Client: The target is ABC-three component system middle component 6, from Pseudomonadota: MLLPREQSPWNCGYYLGAMALQALSQAPASKLDLPSLQDQMSLLTKRPISPTQVVAAAAWLYLIDAVRLDETGALQKCN

My starting antibody Fv, numbered sequentially along each chain, is: VH: QVQLVESGAEVKKPGSSVKVSCKASGGLFPFSFFSWVRQAPGRGLEWMGRFIAFYGTANYAQNFPGRVTITADKSTSTVYMELRSLTSDDTAVYYCARWDGFTLEEVWGQGTMVTVSS VL: AIRMTQSPSTLSASVGDRVTITCRASQTVKNYLAWYQQKPGKAPKLLIYDASTLQSGVPSRFSGSGSGTEFTLTISSLQPDDFATYYCQQDNFFTTSTFGQGTRLEIK

Here is the predicted structure of the unmutated complex.
């Protein structure tokens, strides 16, 4: 039996990852630093996004090559 | 599996410095946060500072003005905490802790006892 | 710096009791609050983060609630393994952090 994905923080990363990509798509140059991404995700979801949640979303997107990290620590959507 | 291994116990004289290392394995280093927390015998937890791997910078607690420096060596995944101008009040166990955005786990080192006595 | 004040400082309870520990922040920390358990001679163990999210592997009898400046940790049915000191921590990963002074939970 496989471990249910709904019971792991990884499932939160799917939802939050989608919201993070949407926030990046709306940003100039599709680029935001993490505090700005957190703020934009909070606006999109209409609830406070925690530092834990934004970092988890960013890490997941980075792992699947949906974003890249520039020299300033900003996250940019890959084309 | 994420693991943290701290350097060994130290005995120091007042006025000297100590540098504790914290070697990490596993996880996704650019999305890690490394905290240093100390605990004097019989006392509570005291947050000292944090290295933010994403930015390559550190933040410090106000109650250690100018005495703490936290650095990292990315090639070895090792974070260091240096505490200067030691007094007997600095005798404590020093923990490193890591949170990683990929694993979502928080892991603590075993603790490093630093004893400051003359 | 944001001050975190826990109450009570010491709590005596029996196995099976419902236990509540309170943590108050000197200014809003939104939901950026964690709860830790620590036993003598051991490193702290994360129980709850983001005020109410249970860490993987932590028993469901632990729960957290609150936001802003007032937070609670609840143990719904105290077990023998739960005797420890509990700490709250405000932690906005991008800035500084503060621990509460701790609450020692003793068996009655």
């Amino acid at each position: 039996m496989l471990l249910p994905r709904e019971q792991s923080p990884w499932n939160c990363g799917y939802y939050l990852g989608a919201m993070a990509l949407q926030a990046l798509s709306q940003a100039p140059a599709s680029k935001l630093d993490l505090p700005s991404l957190q703020d934009q995700m909070s606006l999109l979801t209409k609830r406070p996004i925690s530092p834990t949640q934004v970092v988890a979303a960013a890490a997941w997107l980075y792992l699947i090559d949906a974003v890249r990290l520039d020299e300033t620590g900003a996250l940019q959507k890959c084309n | 599996q994420v693991q943290l291994v701290e350097s060994g116990a130290e005995v120091k004289k007042p006025g000297s410095s100590v540098k504790v290392s914290c070697k990490a394995s596993g996880g996704l280093f650019p999305f890690s946060f490394f905290s240093w927390v100390r605990q004097a015998p019989g006392r509570g937890l005291e947050w000292m500072g944090r290295f933010i791997a994403f930015y390559g910078t550190a933040n410090y607690a106000q109650n250690f003005p100018g005495r703490v420096t936290i650095t990292a060596d990315k090639s070895t995944s090792t974070v260091y905490m240096e505490l200067r101008s030691l007094t007997s009040d600095d005798t404590a166990v020093y923990y490193c802790a890591r949170w990683d955005g990929f694993t979502l786990e928080e892991v603590w080192g075993q603790g490093t006892m630093v004893t400051v006595s003359s | 710096a944001i001050r975190m004040t826990q109450s009570p400082s010491t709590l005596s309870a029996s196995v099976g009791d419902r236990v509540t520990i309170t943590c108050r922040a000197s200014q809003t920390v939104k939901n950026y609050l964690a709860w830790y358990q620590q036993k003598p001679g051991k490193a702290p163990k994360l129980l709850i983060y983001d005020a109410s999210t249970l860490q993987s592997g932590v028993p469901s009898r632990f729960s957290g609630s609150g936001s802003g400046t007032e937070f609670t940790l609840t143990i719904s049915s105290l077990q023998p393994d739960d005797f420890a000191t509990y700490y709250c921590q405000q932690d906005n990963f991008f800035t500084t952090s503060t621990f509460g002074q701790g609450t020692r939970l003793e068996i009655k």

Where does it sit?

Consultant: On a mostly helical, hydrophobic face. The heavy chain covers target V55, A56, A58, A59, Y62 and L63 and reaches L69 and G73. The light chain meets target P35, Q38, S50, P51 and T52, and both touch L34. All structures and changes in binding here are computed, with no measurement to confirm them.

Client: Taking the start as the reference, what about light-chain Y32->F + F93->G?

Consultant: Predicted affinity decreases. F32 still lies against target S50 and P51 but has no hydroxyl to hydrogen-bond with Q38. Glycine gives up the ring that covered target P51 and T52. Either loss could be responsible.

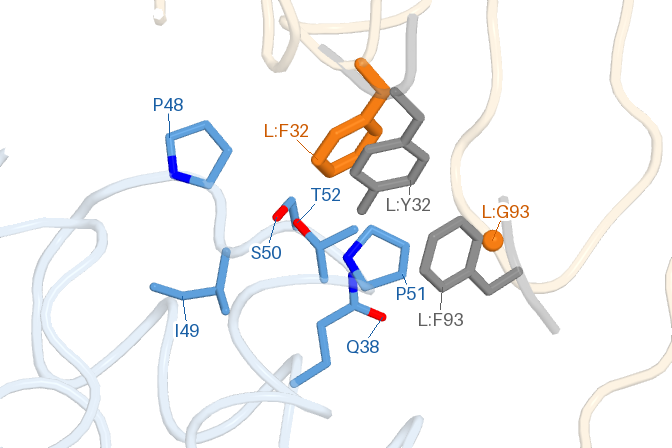
Light-chain Y32->F + F93->G near target Q38, S50, P51 and T52, with old side chains gray, new ones orange and target residues blue. Only one of the repeated predictions is pictured each time, with dashes for its possible hydrogen bonds; only those that persist from model to model count as bonds in the text.

Client: And heavy-chain F102->S + light-chain F93->G?

Consultant: This is expected to be a weaker binder. Heavy-chain F102 rests on target L63, which the small, polar serine hardly reaches, and light-chain G93 only grazes target P51. Both swaps remove nonpolar surface, which probably matters on this face.

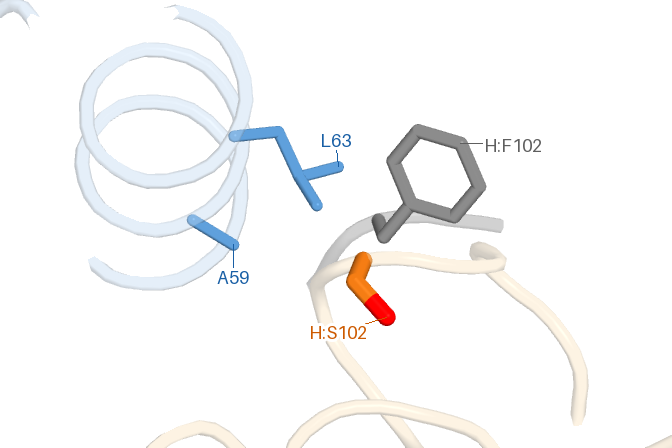
Heavy-chain F102->S beside target A59 and L63.

Client: What happens with heavy-chain W99->H + L104->M?

Consultant: The calculation disfavors it. W99 spans target T52 and V55, whereas the smaller, more polar histidine makes no lasting contact. Position 104 moves from target A56 to T52 and the whole pose shifts, suggesting that the original pair helps seat CDR-H3.

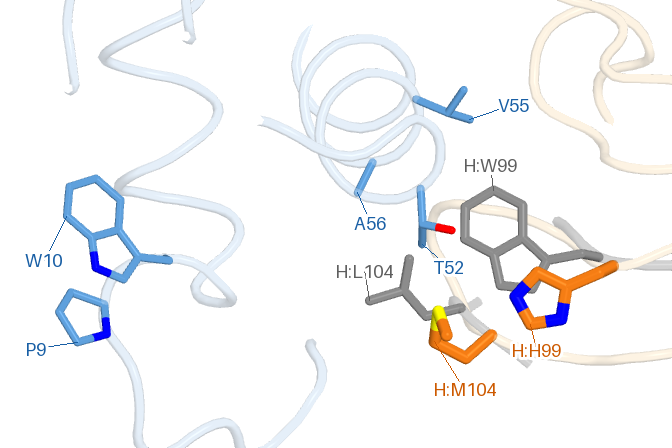
Heavy-chain W99->H + L104->M near target T52, V55 and A56.

Client: How about heavy-chain A53->G + light-chain F94->W?

Consultant: Predicted affinity increases, and this becomes the reference. In CDR-L3, tryptophan keeps phenylalanine's contacts with target L34, P35, P51 and V55, loses V54, and adds a hydrogen bond to Q38. An indole offers both a broad ring and an NH donor, a plausible advantage here. Heavy-chain 53 has no steady contact either way, but an indirect contribution is possible.

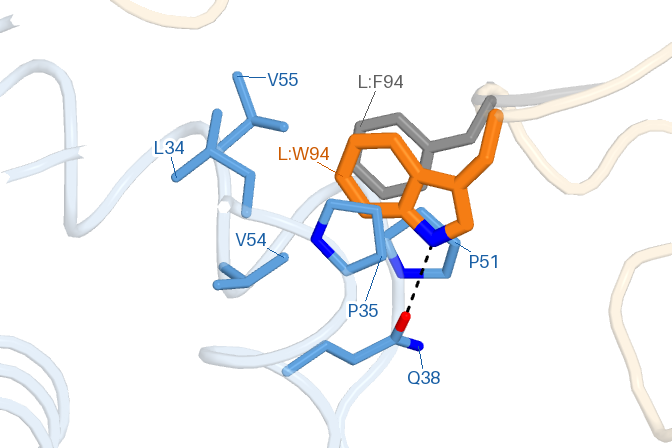
Light-chain F94->W among target L34, P35, Q38, P51, V54 and V55.

Client: What about light-chain F93->L + T96->V?

Consultant: The pair is expected to help, and both carry forward into the reference. Leucine covers target P51 and T52 as phenylalanine did, so an aromatic ring seems unnecessary. Position 96 stays off the target. The contacts don't explain the gain.

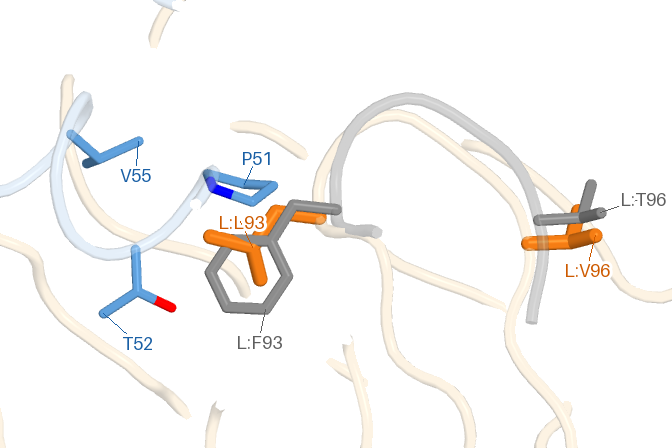
Light-chain F93->L + T96->V near target P51, T52 and V55.

Client: And light-chain L93->G + W94->F + T95->S?

Consultant: Predicted affinity decreases sharply. G93 only brushes target P51. F94 keeps target L34 and P51 but loses P35, V55 and the Q38 hydrogen bond. Neither residue at 95 makes steady contact. Shrinking neighboring side chains probably loosens the hold of CDR-L3.

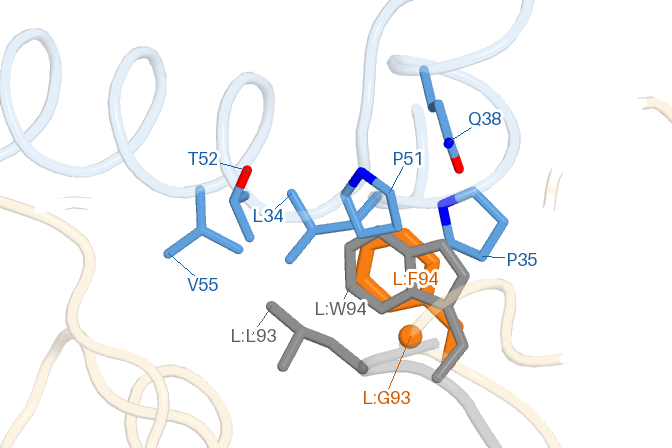
Light-chain W94->F + L93->G near target L34, P35, Q38, P51, T52 and V55.

Client: What does heavy-chain Y55->K + light-chain T53->I + D91->N do?

Consultant: It is favored by the calculation, and all three swaps join the reference. Heavy-chain Y55 touched target G73, but none of the new residues makes steady contact. Meanwhile, heavy-chain F54 regains target G73 and light-chain W94 reaches target V54. The benefit may be indirect, and no single swap can claim it.

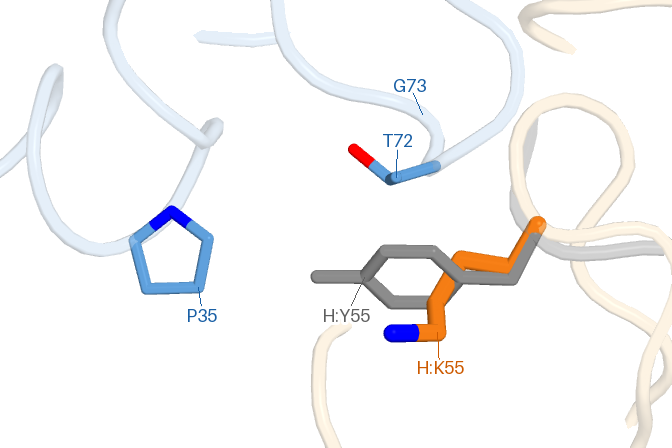
Heavy-chain Y55->K near target P35, T72 and G73.

Client: How does heavy-chain F54->L + G101->H + F102->E fare?

Consultant: It is expected to hurt. L54 keeps target L34 and G73 but loses L69. H101 presses on target V55, which glycine only skimmed, and E102 puts a charge against hydrophobic target L63. Heavy-chain L28 and L104 also lose their contacts, so the cause may be spread out.

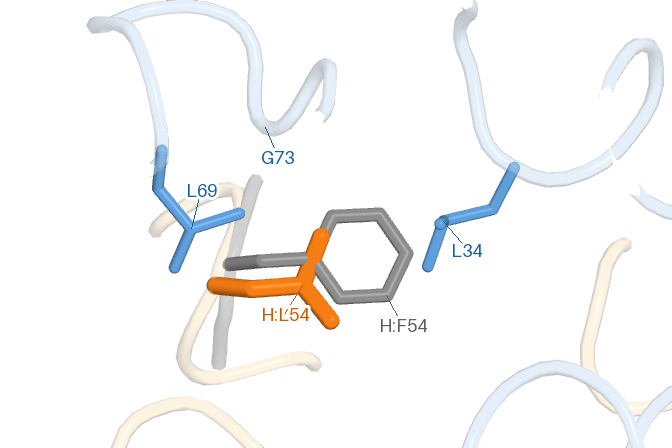
Heavy-chain F54->L beside target L34, L69 and G73.

Client: And heavy-chain L28->F + F54->Y?

Consultant: Predicted affinity is about the same, so the reference stands. Y54 keeps phenylalanine's contacts with target L34, L69 and G73. F28 leaves target A59 and Y62, but heavy-chain F29 takes them over and P30 also meets Y62, which may compensate.

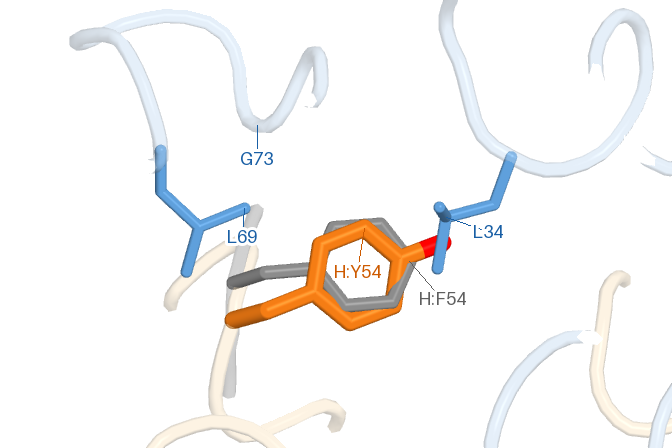
Heavy-chain F54->Y beside target L34, L69 and G73.

Client: What about heavy-chain F31->I + light-chain Y32->S + L93->E?

Consultant: This is expected to be a much weaker binder. Heavy-chain F31 bridges target V55, A58, A59, Y62 and L69, while isoleucine reaches only A59. Light-chain S32 loses the bond to target Q38, and charged E93 leaves target P51. Both chains lose packing at once, which probably explains the size of the drop.

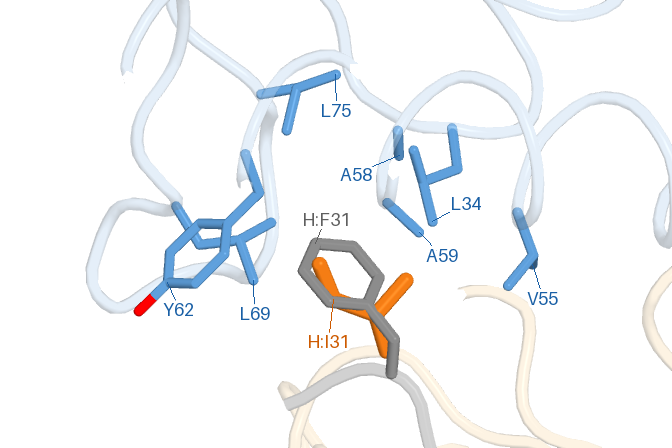
Heavy-chain F31->I among target V55, A58, A59, Y62 and L69.

Client: And heavy-chain F33->W + light-chain D50->G + L93->I?

Consultant: The calculation strongly disfavors it. Heavy-chain W33 keeps target V55 and adds T52, and light-chain I93 still touches target P51. However, light-chain G50 cannot make aspartate's hydrogen bond to target S50, and light-chain Y32 and Y49 lose packing nearby. That polar edge may be the problem, though a bulkier ring or different branching could also strain the fit.

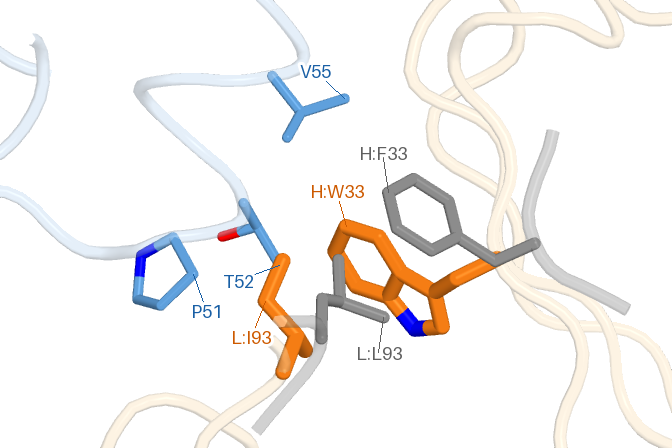
Light-chain L93->I + heavy-chain F33->W near target P51, T52 and V55.

Client: What happens with heavy-chain F31->R + G101->E?

Consultant: Predicted affinity decreases steeply, and the complex cannot be modelled reliably, so the new contacts are unknown. In the reference, F31 lies on the hydrophobic patch and G101 sits just over target V55, A56 and A59. Burying charges there would probably be costly.

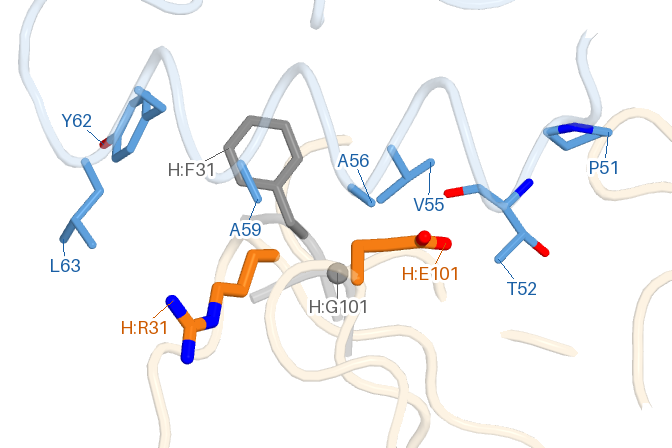
Heavy-chain F31->R + G101->E, laid onto the earlier design's pose, near target V55, A56, A59 and Y62.

Client: How about heavy-chain F54->M + light-chain Y32->V + L93->V?

Consultant: These are expected to hurt badly. Heavy-chain M54 retains target L34, L69 and G73. Both light-chain valines touch target P51, but V32 loses S50 and the Q38 bond, and light-chain W94 slips off target V54. The shorter light-chain residues are the likelier cause, though nothing isolates them.

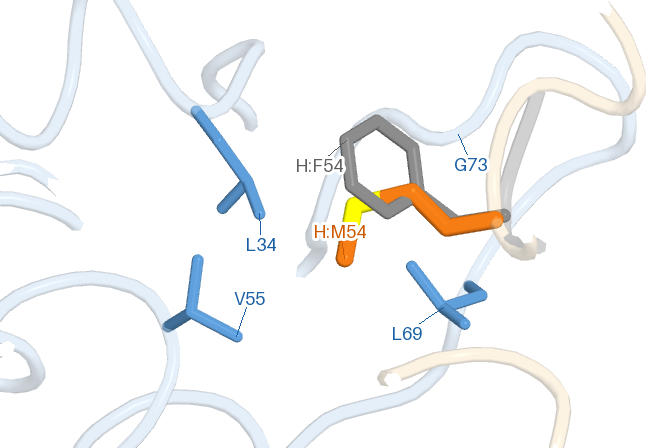
Heavy-chain F54->M near target L34, V55, L69 and G73.

Client: And heavy-chain G101->R + light-chain L93->R?

Consultant: It is heavily disfavored by the calculation, with no trustworthy placement on the target. Long, charged arginines replace a glycine close to the target helix and a leucine on target P51. Crowding and buried charge are both plausible, but there are no new contacts to check.

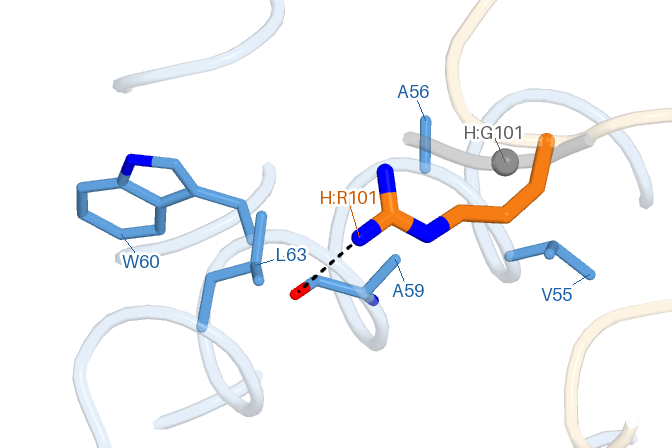
Heavy-chain G101->R near target V55, A56, A59, W60 and L63.

Client: What about heavy-chain G101->S + light-chain W94->F?

Consultant: Expect a weaker binder. Light-chain F94 keeps tryptophan's packing but cannot hydrogen-bond to target Q38. Heavy-chain S101 meets target V55, while heavy-chain W99 loses V55 and L104 loses target A56. Even a small side chain at 101 may push its neighbors away, though either swap could account for the result.

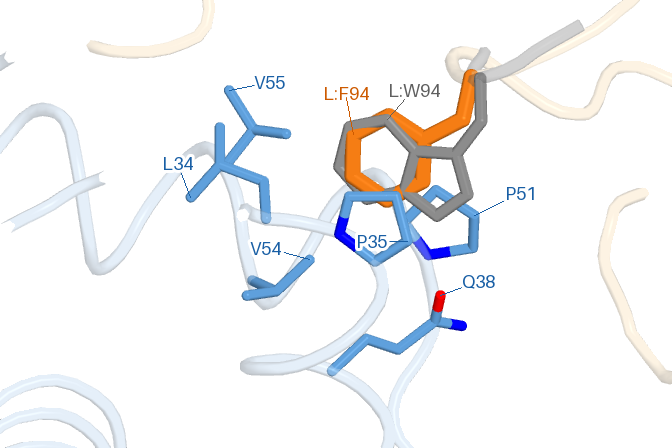
Light-chain W94->F among target L34, P35, Q38, P51, V54 and V55.

Client: And heavy-chain F102->L + light-chain N31->K?

Consultant: Predicted affinity is essentially unchanged, and the reference stays. Heavy-chain L102 rests on target L63 as phenylalanine did, so an aliphatic side chain seems adequate. Light-chain N31 only grazed target S50, leaving little to lose when lysine drops that contact.

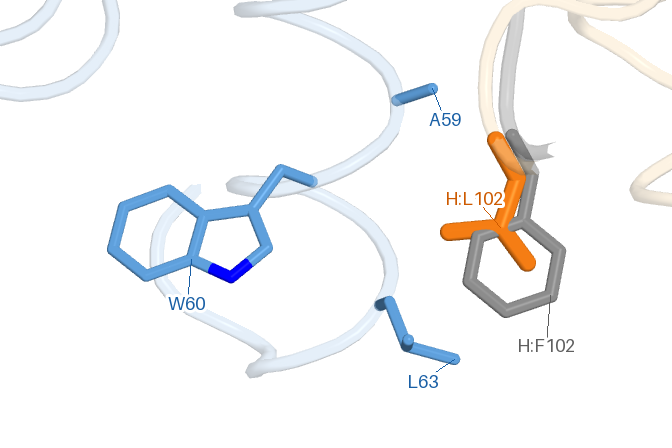
Heavy-chain F102->L near target A59, W60 and L63.

Client: What about heavy-chain F54->L + light-chain Y32->A + D50->E?

Consultant: The calculation disfavors it. Heavy-chain L54 keeps target L34, L69 and G73 this time, and light-chain E50 preserves the hydrogen bond to target S50. Light-chain A32 loses tyrosine's bond to target Q38 and its packing on S50 and P51, making it the leading suspect.

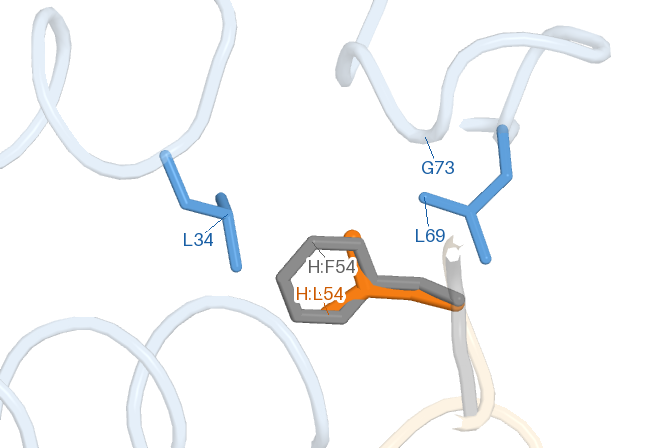
Heavy-chain F54->L against target L34, L69 and G73.

Client: Which design comes out best overall?

Consultant: The one with heavy-chain A53->G + Y55->K and light-chain T53->I + D91->N + F93->L + F94->W + T96->V. It is expected to be a much stronger binder than the start, and its interface is confidently modelled.

Its sequence is: VH: QVQLVESGAEVKKPGSSVKVSCKASGGLFPFSFFSWVRQAPGRGLEWMGRFIGFKGTANYAQNFPGRVTITADKSTSTVYMELRSLTSDDTAVYYCARWDGFTLEEVWGQGTMVTVSS VL: AIRMTQSPSTLSASVGDRVTITCRASQTVKNYLAWYQQKPGKAPKLLIYDASILQSGVPSRFSGSGSGTEFTLTISSLQPDDFATYYCQQNNLWTVSTFGQGTRLEIK

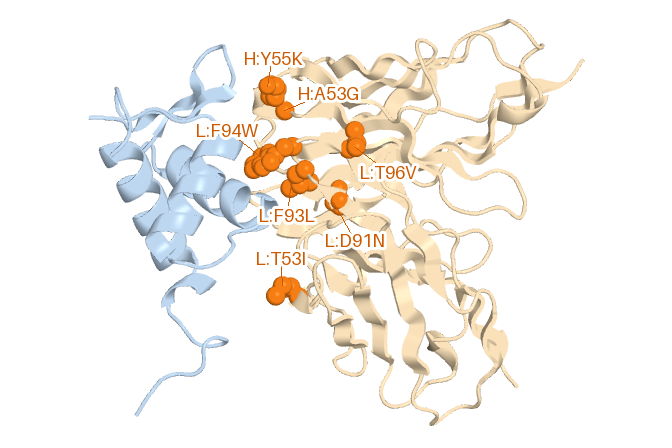
The whole final complex, with the target pale blue, the binder pale orange and side chains that differ from the start as orange spheres.

Client: So what does this target want from a binder?

Consultant: The predictions favor nonpolar cover with hydrogen bonds at the edge, although swaps always came in groups, so individual roles are inferred.

On the heavy chain, they favor F31 across target V55, A58, A59, Y62 and L69, W99 over T52 and V55, and glycine at 101, where room looks scarce. F33 and L104 complete the cover of target V55 and A56. Phenylalanine or tyrosine suits heavy-chain 54, and phenylalanine or leucine suits 102.

On the light chain, they favor W94 and Y32, whose rings pack around target P51 while both bond to Q38, and D50 bonding to target S50. Leucine is preferred at 93: every design that replaces it has much lower predicted affinity, even with isoleucine or valine.

They disfavor shrinking these anchors, removing the hydrogen-bonding groups, and placing charge against the hydrophobic face at heavy-chain 31, 101 or 102 or light-chain 93.